Interviewer: The target is the phosphate-specific transport system accessory protein PhoU, from Pseudomonadota: MDTRYMLEAKKHQIEVNLAALFDEVGNAIDAAIRCLVKKDQGVCEALIRNDVNLNEKRRLLEQDCLVAIASQQPVAHDLRDIIADMRITSELERMGDYAADIAASVLEMDGDDLSALGLLDVQRMSGLCQDMLSHAMRAHRENDAALARRVGADDDELDALLHHLSGALMDAMRANPAHVHNGSRMLWIAHNLERCGDRATNIAEQVIFRVEGVEVELN

The starting minibinder is: GKTEEQIKLEKELFKLMDEREKIMREYRKAVLSKDKNEEIIKEIAEKKEKLWDIIEKKYKILIKLE

Folding the sequences together gives this model.
Amino acid sequence: MDTRYMLEAKKHQIEVNLAALFDEVGNAIDAAIRCLVKKDQGVCEALIRNDVNLNEKRRLLEQDCLVAIASQQPVAHDLRDIIADMRITSELERMGDYAADIAASVLEMDGDDLSALGLLDVQRMSGLCQDMLSHAMRAHRENDAALARRVGADDDELDALLHHLSGALMDAMRANPAHVHNGSRMLWIAHNLERCGDRATNIAEQVIFRVEGVEVELN
Amino acid sequence: GKTEEQIKLEKELFKLMDEREKIMREYRKAVLSKDKNEEIIKEIAEKKEKLWDIIEKKYKILIKLE
């Protein structure tokens, strides 16, 4: 069997499985935040359960990367591709952890009306995270380092939203200490969304590493 | 600006957030285990609840510090 053909087949399968992980993680984050609006216990519980499946997919994909390296002895560019994909897989699994944690936090909240506790700002943060992940995925698929660099600018906007929301939540809790229970959980959710943005930025850094052979820090 | 007391308390809250993440991972693993152990699940759930009590108490202190 031609060694180059086998390497290309293994890289292709890794990238197909990685693309599926991108979609699963994006869907998990979106579903977790929609549970804030509609309080769907079943969806939240399914998201929590699915985190174990995402961890197993990360483990298997990591093994596929290591086997490809060991069995095919890729040259420098192909080696960078596989190493970057392995690192991206780890970032995606961490984002899945954050989505599951958001779902768990939703289940712990009391009452139905979170509008006084920054619900719209949390939804904006989620939308920005979705955009960052989508841009990182596209940058990876198209080997587009310029698009990858733009993810870092989006992370600055996410950080600004977190700072604004954190202040607003503290003010709400000061004005009415009965808000401490839900307000602290909203702060936690906002923090997890910012962590998701950090992971998307790390993914973009791996795309740049793949394309340009340099390690950069976008944030 | 923020006082040293506020900064210290915020740092403590961030450390507790990291501990909560660890406990939540343990909880999810225990609940989804093929060979569930209800006593281990209950123990982790109690640890989780105690951690939230501490976090909420610290937020109640923090909101009083101006």

Designer: The structures and binding effects here, however plausible, are computed rather than measured.

Interviewer: The first variant swaps the binder's Phe14 to Leu. Phe14, in helix 1, rests against the target's His191. Is that predicted to improve on the starting design?

Designer: No, they are roughly equal, so the start remains the reference. Leu only grazes His191, which suggests this ring contact contributes little here.

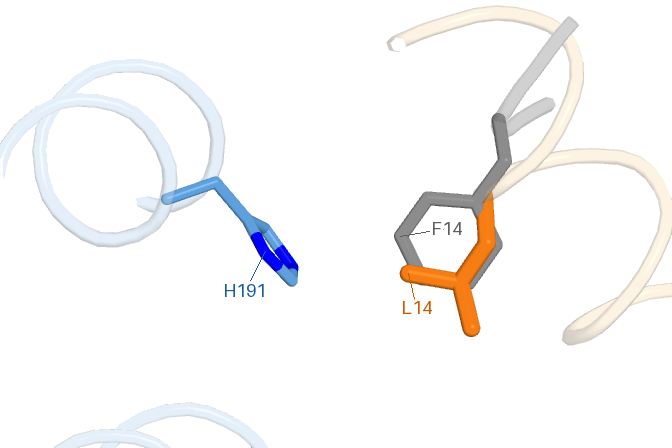
Phe14 to Leu beside the target's His191, with the old side chain gray, the new one orange and target residues blue. The close-ups each come from a single predicted structure, whose polar contacts are dashed; only those that persist from model to model count as bonds in the text.

Interviewer: In binder helix 2, Tyr59 covers the target's Met170, Met173, Ser184 and Leu187, while Ile63 meets its Met173, Arg174 and Pro177. Swapping Tyr59 to Glu and Ile63 to Thr would impair recognition. True?

Designer: True, the predicted loss is large, and no reliable binding arrangement emerges. Polar replacements probably suit this greasy patch poorly, though neither swap can be blamed individually.

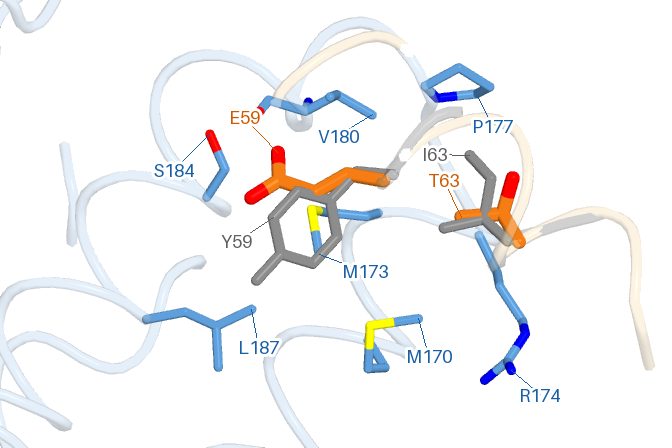
Tyr59 to Glu and Ile63 to Thr, overlaid on the reference pose near the target's Met170, Met173, Pro177 and Leu187.

Interviewer: On that same patch, after Tyr59 to Arg and Ile63 to Met, how well is the binder expected to bind?

Designer: Probably far less well, and its placement is uncertain. Met stays hydrophobic, but Arg would bring charge against the target's methionines. That is a plausible cause, although the swaps come together.

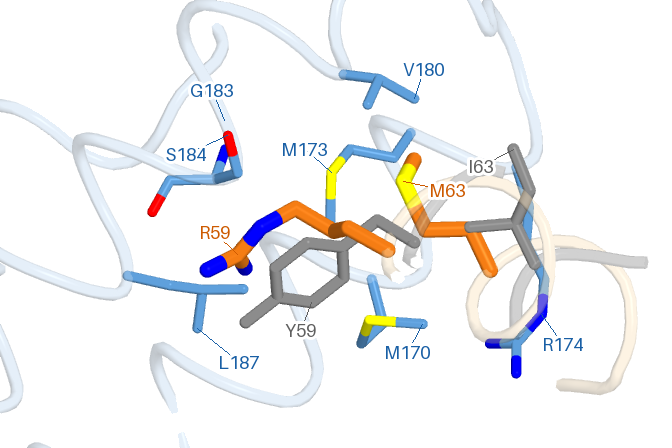
Tyr59 to Arg and Ile63 to Met, overlaid on the reference pose near the target's Met170, Met173 and Leu187.

Interviewer: The binder's Glu21 touches the target's Tyr98 and forms a salt bridge with its Arg195. Binder Lys60 lies against target Val180. Which is predicted to bind more tightly, the reference or a variant with Glu21 to Gln and Lys60 to Tyr?

Designer: The variant, which becomes the reference. Gln keeps the Tyr98 contact and hydrogen-bonds to Arg195, while Tyr still meets Val180. A ring may suit that valine better, and a neutral amide may sit more comfortably near the target's acidic residues. Either swap could be responsible.

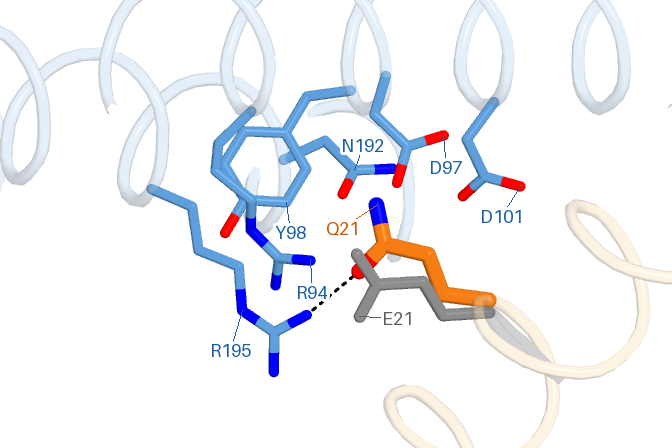
Glu21 to Gln among the target's Asp97, Tyr98, Asp101 and Arg195.

Interviewer: Binder Tyr59 now contacts the target's Ser184 and Leu187 and hydrogen-bonds to its Trp188. Tell me plainly whether Tyr59 to Ser helps or harms predicted binding.

Designer: It harms it greatly, leaving no dependable pose. Ser retains a hydroxyl but little else, so this lone swap suggests the position needs nonpolar bulk.

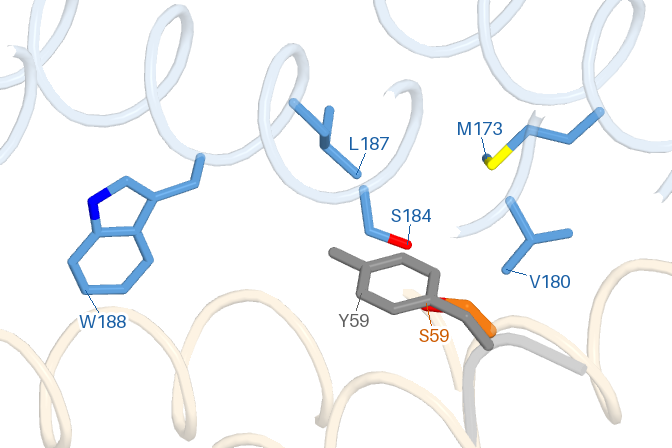
Tyr59 to Ser near the target's Met173, Ser184, Leu187 and Trp188.

Interviewer: Binder Ile63 nestles among the target's Met170, Met173, Arg174 and Pro177, with a backbone hydrogen bond to Arg174. With Ile63 to Arg, would you expect a stronger or weaker binder?

Designer: Much weaker, with no convincing docked structure predicted. Arg probably fits this hydrophobic spot badly and brings positive charge close to the target's Arg174.

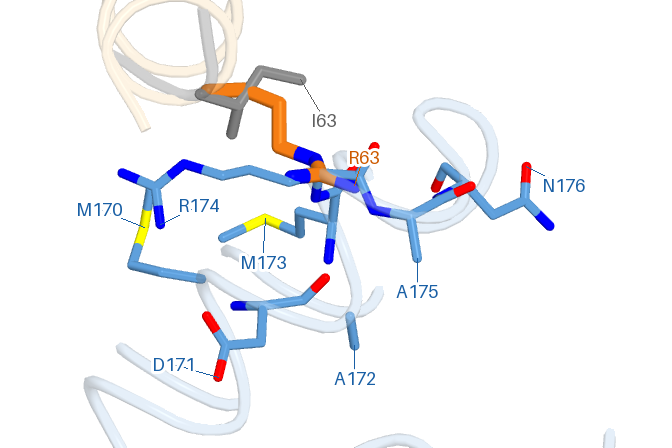
Ile63 to Arg, overlaid on the reference pose near the target's Met170, Met173 and Arg174.

Interviewer: Binder Met17, in helix 1, touches the target's Trp188 and His191, and binder Lys48, in helix 2, brushes its Glu108. Is Met17 to Leu with Lys48 to Glu a predicted improvement?

Designer: No, a step backward. Leu keeps Trp188 but loses His191, and the new Glu puts negative charge near Glu108. Binder Arg20 and Ile55 also lose touch with Trp188. Poorer packing, repulsion or both could explain it.

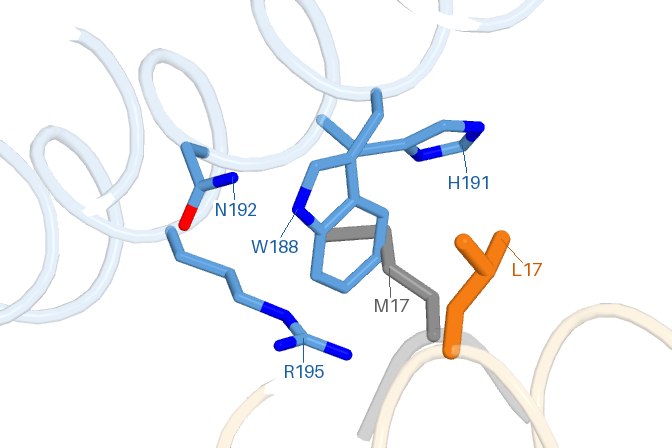
Met17 to Leu beside the target's Trp188 and His191.

Interviewer: Starting again from Met17 against those two target rings, Met17 to Phe would impair recognition. True?

Designer: Not true; recognition is predicted to improve, and this becomes the reference. Phe keeps Trp188 and His191 and also reaches the target's Leu187. Binder Asp18 gains a hydrogen bond to His191, though binder Gln21 loses its bond to Arg195. The broad ring probably covers this surface more fully than Met or Leu.

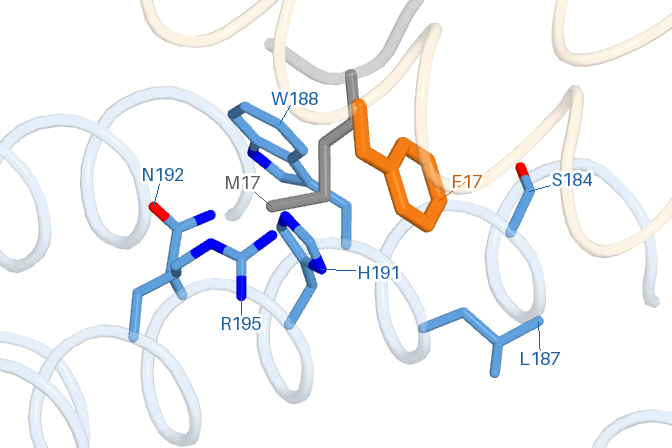
Met17 to Phe beside the target's Leu187, Trp188 and His191.

Interviewer: Binder Asn37 sits in the loop between the helices, with no lasting target contact. After Asn37 to Asp, what binding do you expect?

Designer: Probably about the same as before, so the reference stands. Asp also stays clear of the target, presumably leaving its charge little to affect.

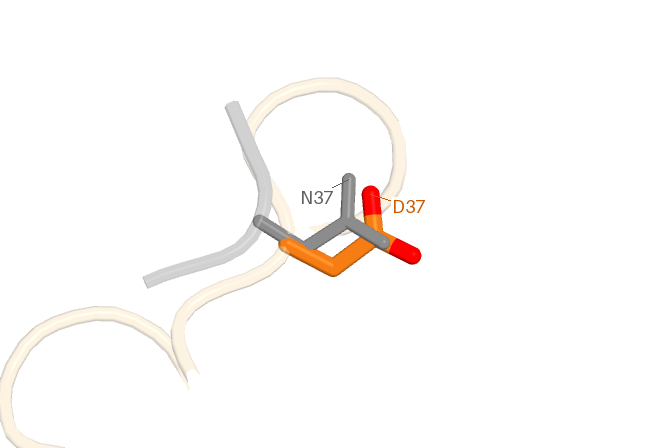
Asn37 to Asp, with no target residue close enough to be drawn.

Interviewer: Binder Gln21 touches the target's Tyr98 and Trp188 and hydrogen-bonds to its Asn192. Binder Arg28 forms salt bridges with target Asp51, Asp97 and Asp101 and touches Ala100. Compare Gln21 to Phe plus Arg28 to Leu with the reference: which is predicted to bind more tightly?

Designer: The reference, by a wide margin. The pose shifts, leaving Phe21 against the target's Asp97, Ala100 and Asp101, and Leu28 against its Ile48. Neither side chain can pair with an aspartate or replace the bond to Asn192, which likely matters.

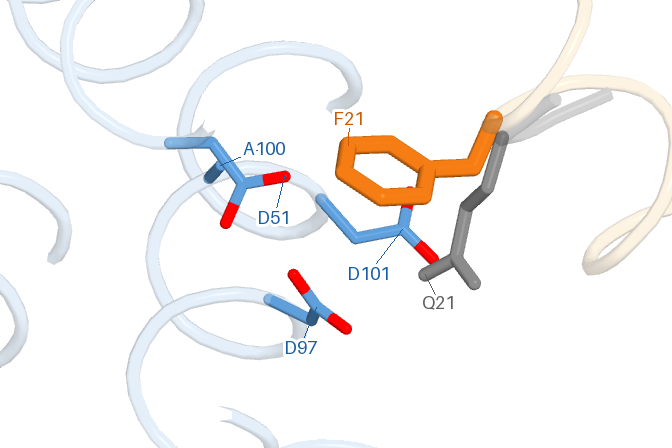
Gln21 to Phe near the target's Asp97, Ala100 and Asp101, with the old binder overlaid on the new pose.

Interviewer: Binder Arg20 makes a salt bridge with the target's Glu108 and leans on its Trp188, while binder Tyr60 meets Val180. Does Arg20 to Lys with Tyr60 to Phe help or harm predicted binding?

Designer: Neither, really, and the reference stays. Lys keeps Trp188 without the salt bridge, and Phe keeps Val180. Unless the effects cancel, both that bridge and the tyrosine hydroxyl seem dispensable.

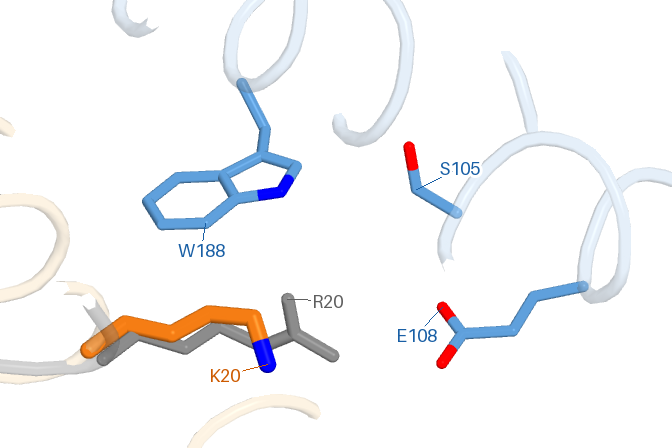
Arg20 to Lys near the target's Ser105, Glu108 and Trp188.

Interviewer: Binder Asp18 hydrogen-bonds to the target's His191 and forms a salt bridge with its Arg195. Binder Tyr59 covers target Met170, Met173, Ser184 and Leu187. With Asp18 to Asn and Tyr59 to Asn, would you predict a stronger or weaker binder?

Designer: Far weaker, without a trustworthy pose. A small polar residue at 59 could suffice to explain that, as Ser suggests, so the value of Asp18's charge remains unclear.

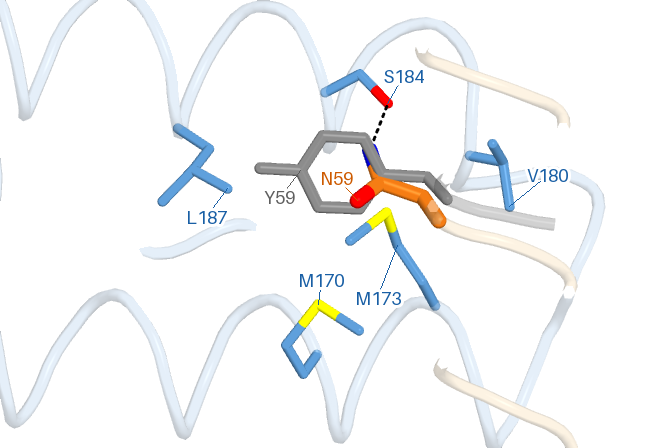
Tyr59 to Asn near the target's Met170, Met173 and Leu187.

Interviewer: Binder Arg28 pairs with the target's Asp51, Asp97 and Asp101. Is Arg28 to Val alone predicted to be an improvement?

Designer: No, a large step backward, and the binder has no well-defined placement. Val has neither the reach nor the charge for that acidic cluster. The same deficit may account for the result with Leu.

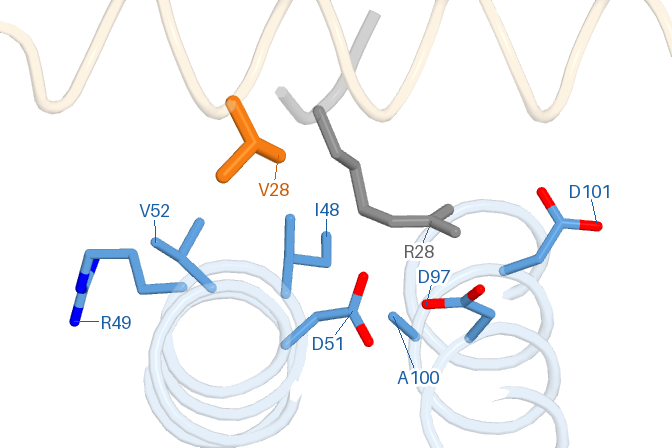
Arg28 to Val near the target's Asp51, Asp97 and Asp101.

Interviewer: Binder Arg20 still engages the target's Glu108 and Trp188, and binder Tyr59 the patch around Met173 and Leu187. Arg20 to Phe with Tyr59 to Met would impair recognition. True?

Designer: Not true; predicted recognition improves, making this the reference. Phe rests against Trp188 and gives up the salt bridge. Met contacts the target's Met170, Met173, Val180 and Ser184, while binder Phe14 picks up Leu187 and His191. An aromatic partner may suit Trp188, and flexible Met preserves the nonpolar bulk that position 59 seems to need. The credit can't be divided.

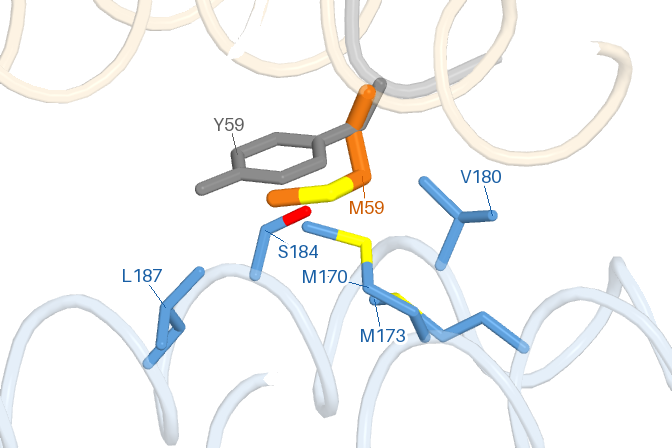
Tyr59 to Met among the target's Met170, Met173, Val180 and Ser184.

Interviewer: Binder Met59 now occupies that patch, and Glu66, at the binder's tail, only skims the target's Arg174. After Met59 to Lys and Glu66 to Gln, how well is it expected to bind?

Designer: Probably less well, so both swaps are dropped. Lys still touches the methionines and hydrogen-bonds to Ser184, but loses Val180. Gln touches the target's Met170 and hydrogen-bonds with its Gly167, Asp171 and Arg174. Meanwhile, binder Glu56 loses target His181, and binder Ile63 loses Pro177. Charge in the greasy patch may outweigh the added bonds, though neither swap is isolated.

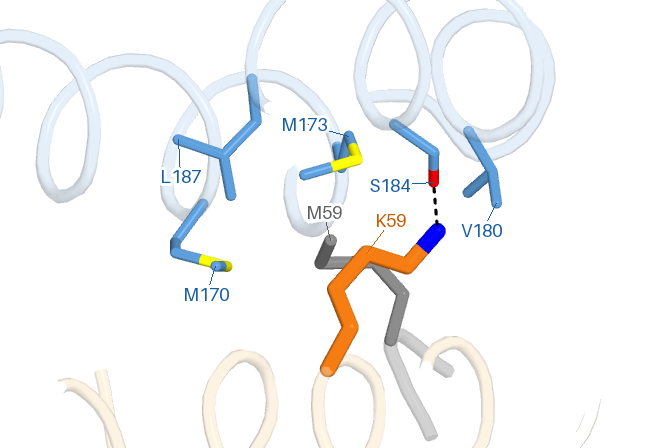
Met59 to Lys among the target's Met170, Met173, Val180 and Ser184.

Interviewer: Which design comes out best overall?

Designer: The one carrying Met17 to Phe, Arg20 to Phe, Glu21 to Gln, Tyr59 to Met and Lys60 to Tyr. It is predicted to bind far better than the start, with a confidently modelled interface: GKTEEQIKLEKELFKLFDEFQKIMREYRKAVLSKDKNEEIIKEIAEKKEKLWDIIEKKMYILIKLE

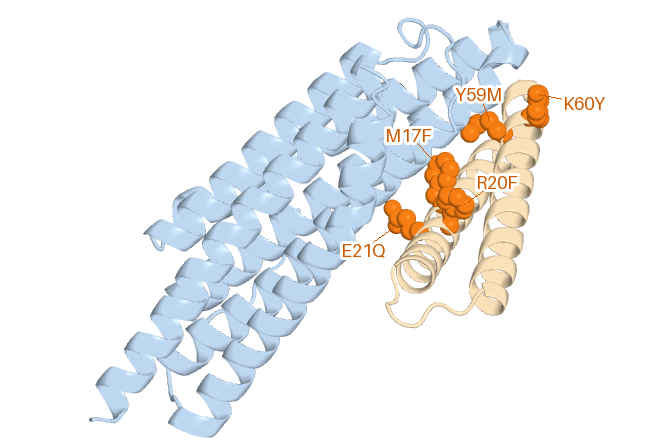
The whole final complex, with the target pale blue, the binder pale orange and side chains that differ from the start as orange spheres.

Interviewer: What does this target want from a binder?

Designer: The predictions favor hydrophobic coverage alongside a well-placed positive charge. On binder helix 1, that means Arg28 facing the target's Asp51, Asp97 and Asp101, and Phe17 against its Leu187, Trp188 and His191. Phe20 beside target Trp188 and Gln21 bonding to target Asn192 also fit, though each arrives with another swap.

On binder helix 2, they favor a sizeable uncharged residue, Met or Tyr, at 59 and Ile at 63, covering the target's Met170 and Met173 region. Position 60 accepts either Tyr or Phe against target Val180. Binder positions 14 and 37 tolerate the conservative swaps tried.

They disfavor charged or small polar residues at 59, Arg at 63 and aliphatic replacements for Arg28. More tentatively, they argue against Leu at 17 or an acid at 48, near the target's Glu108.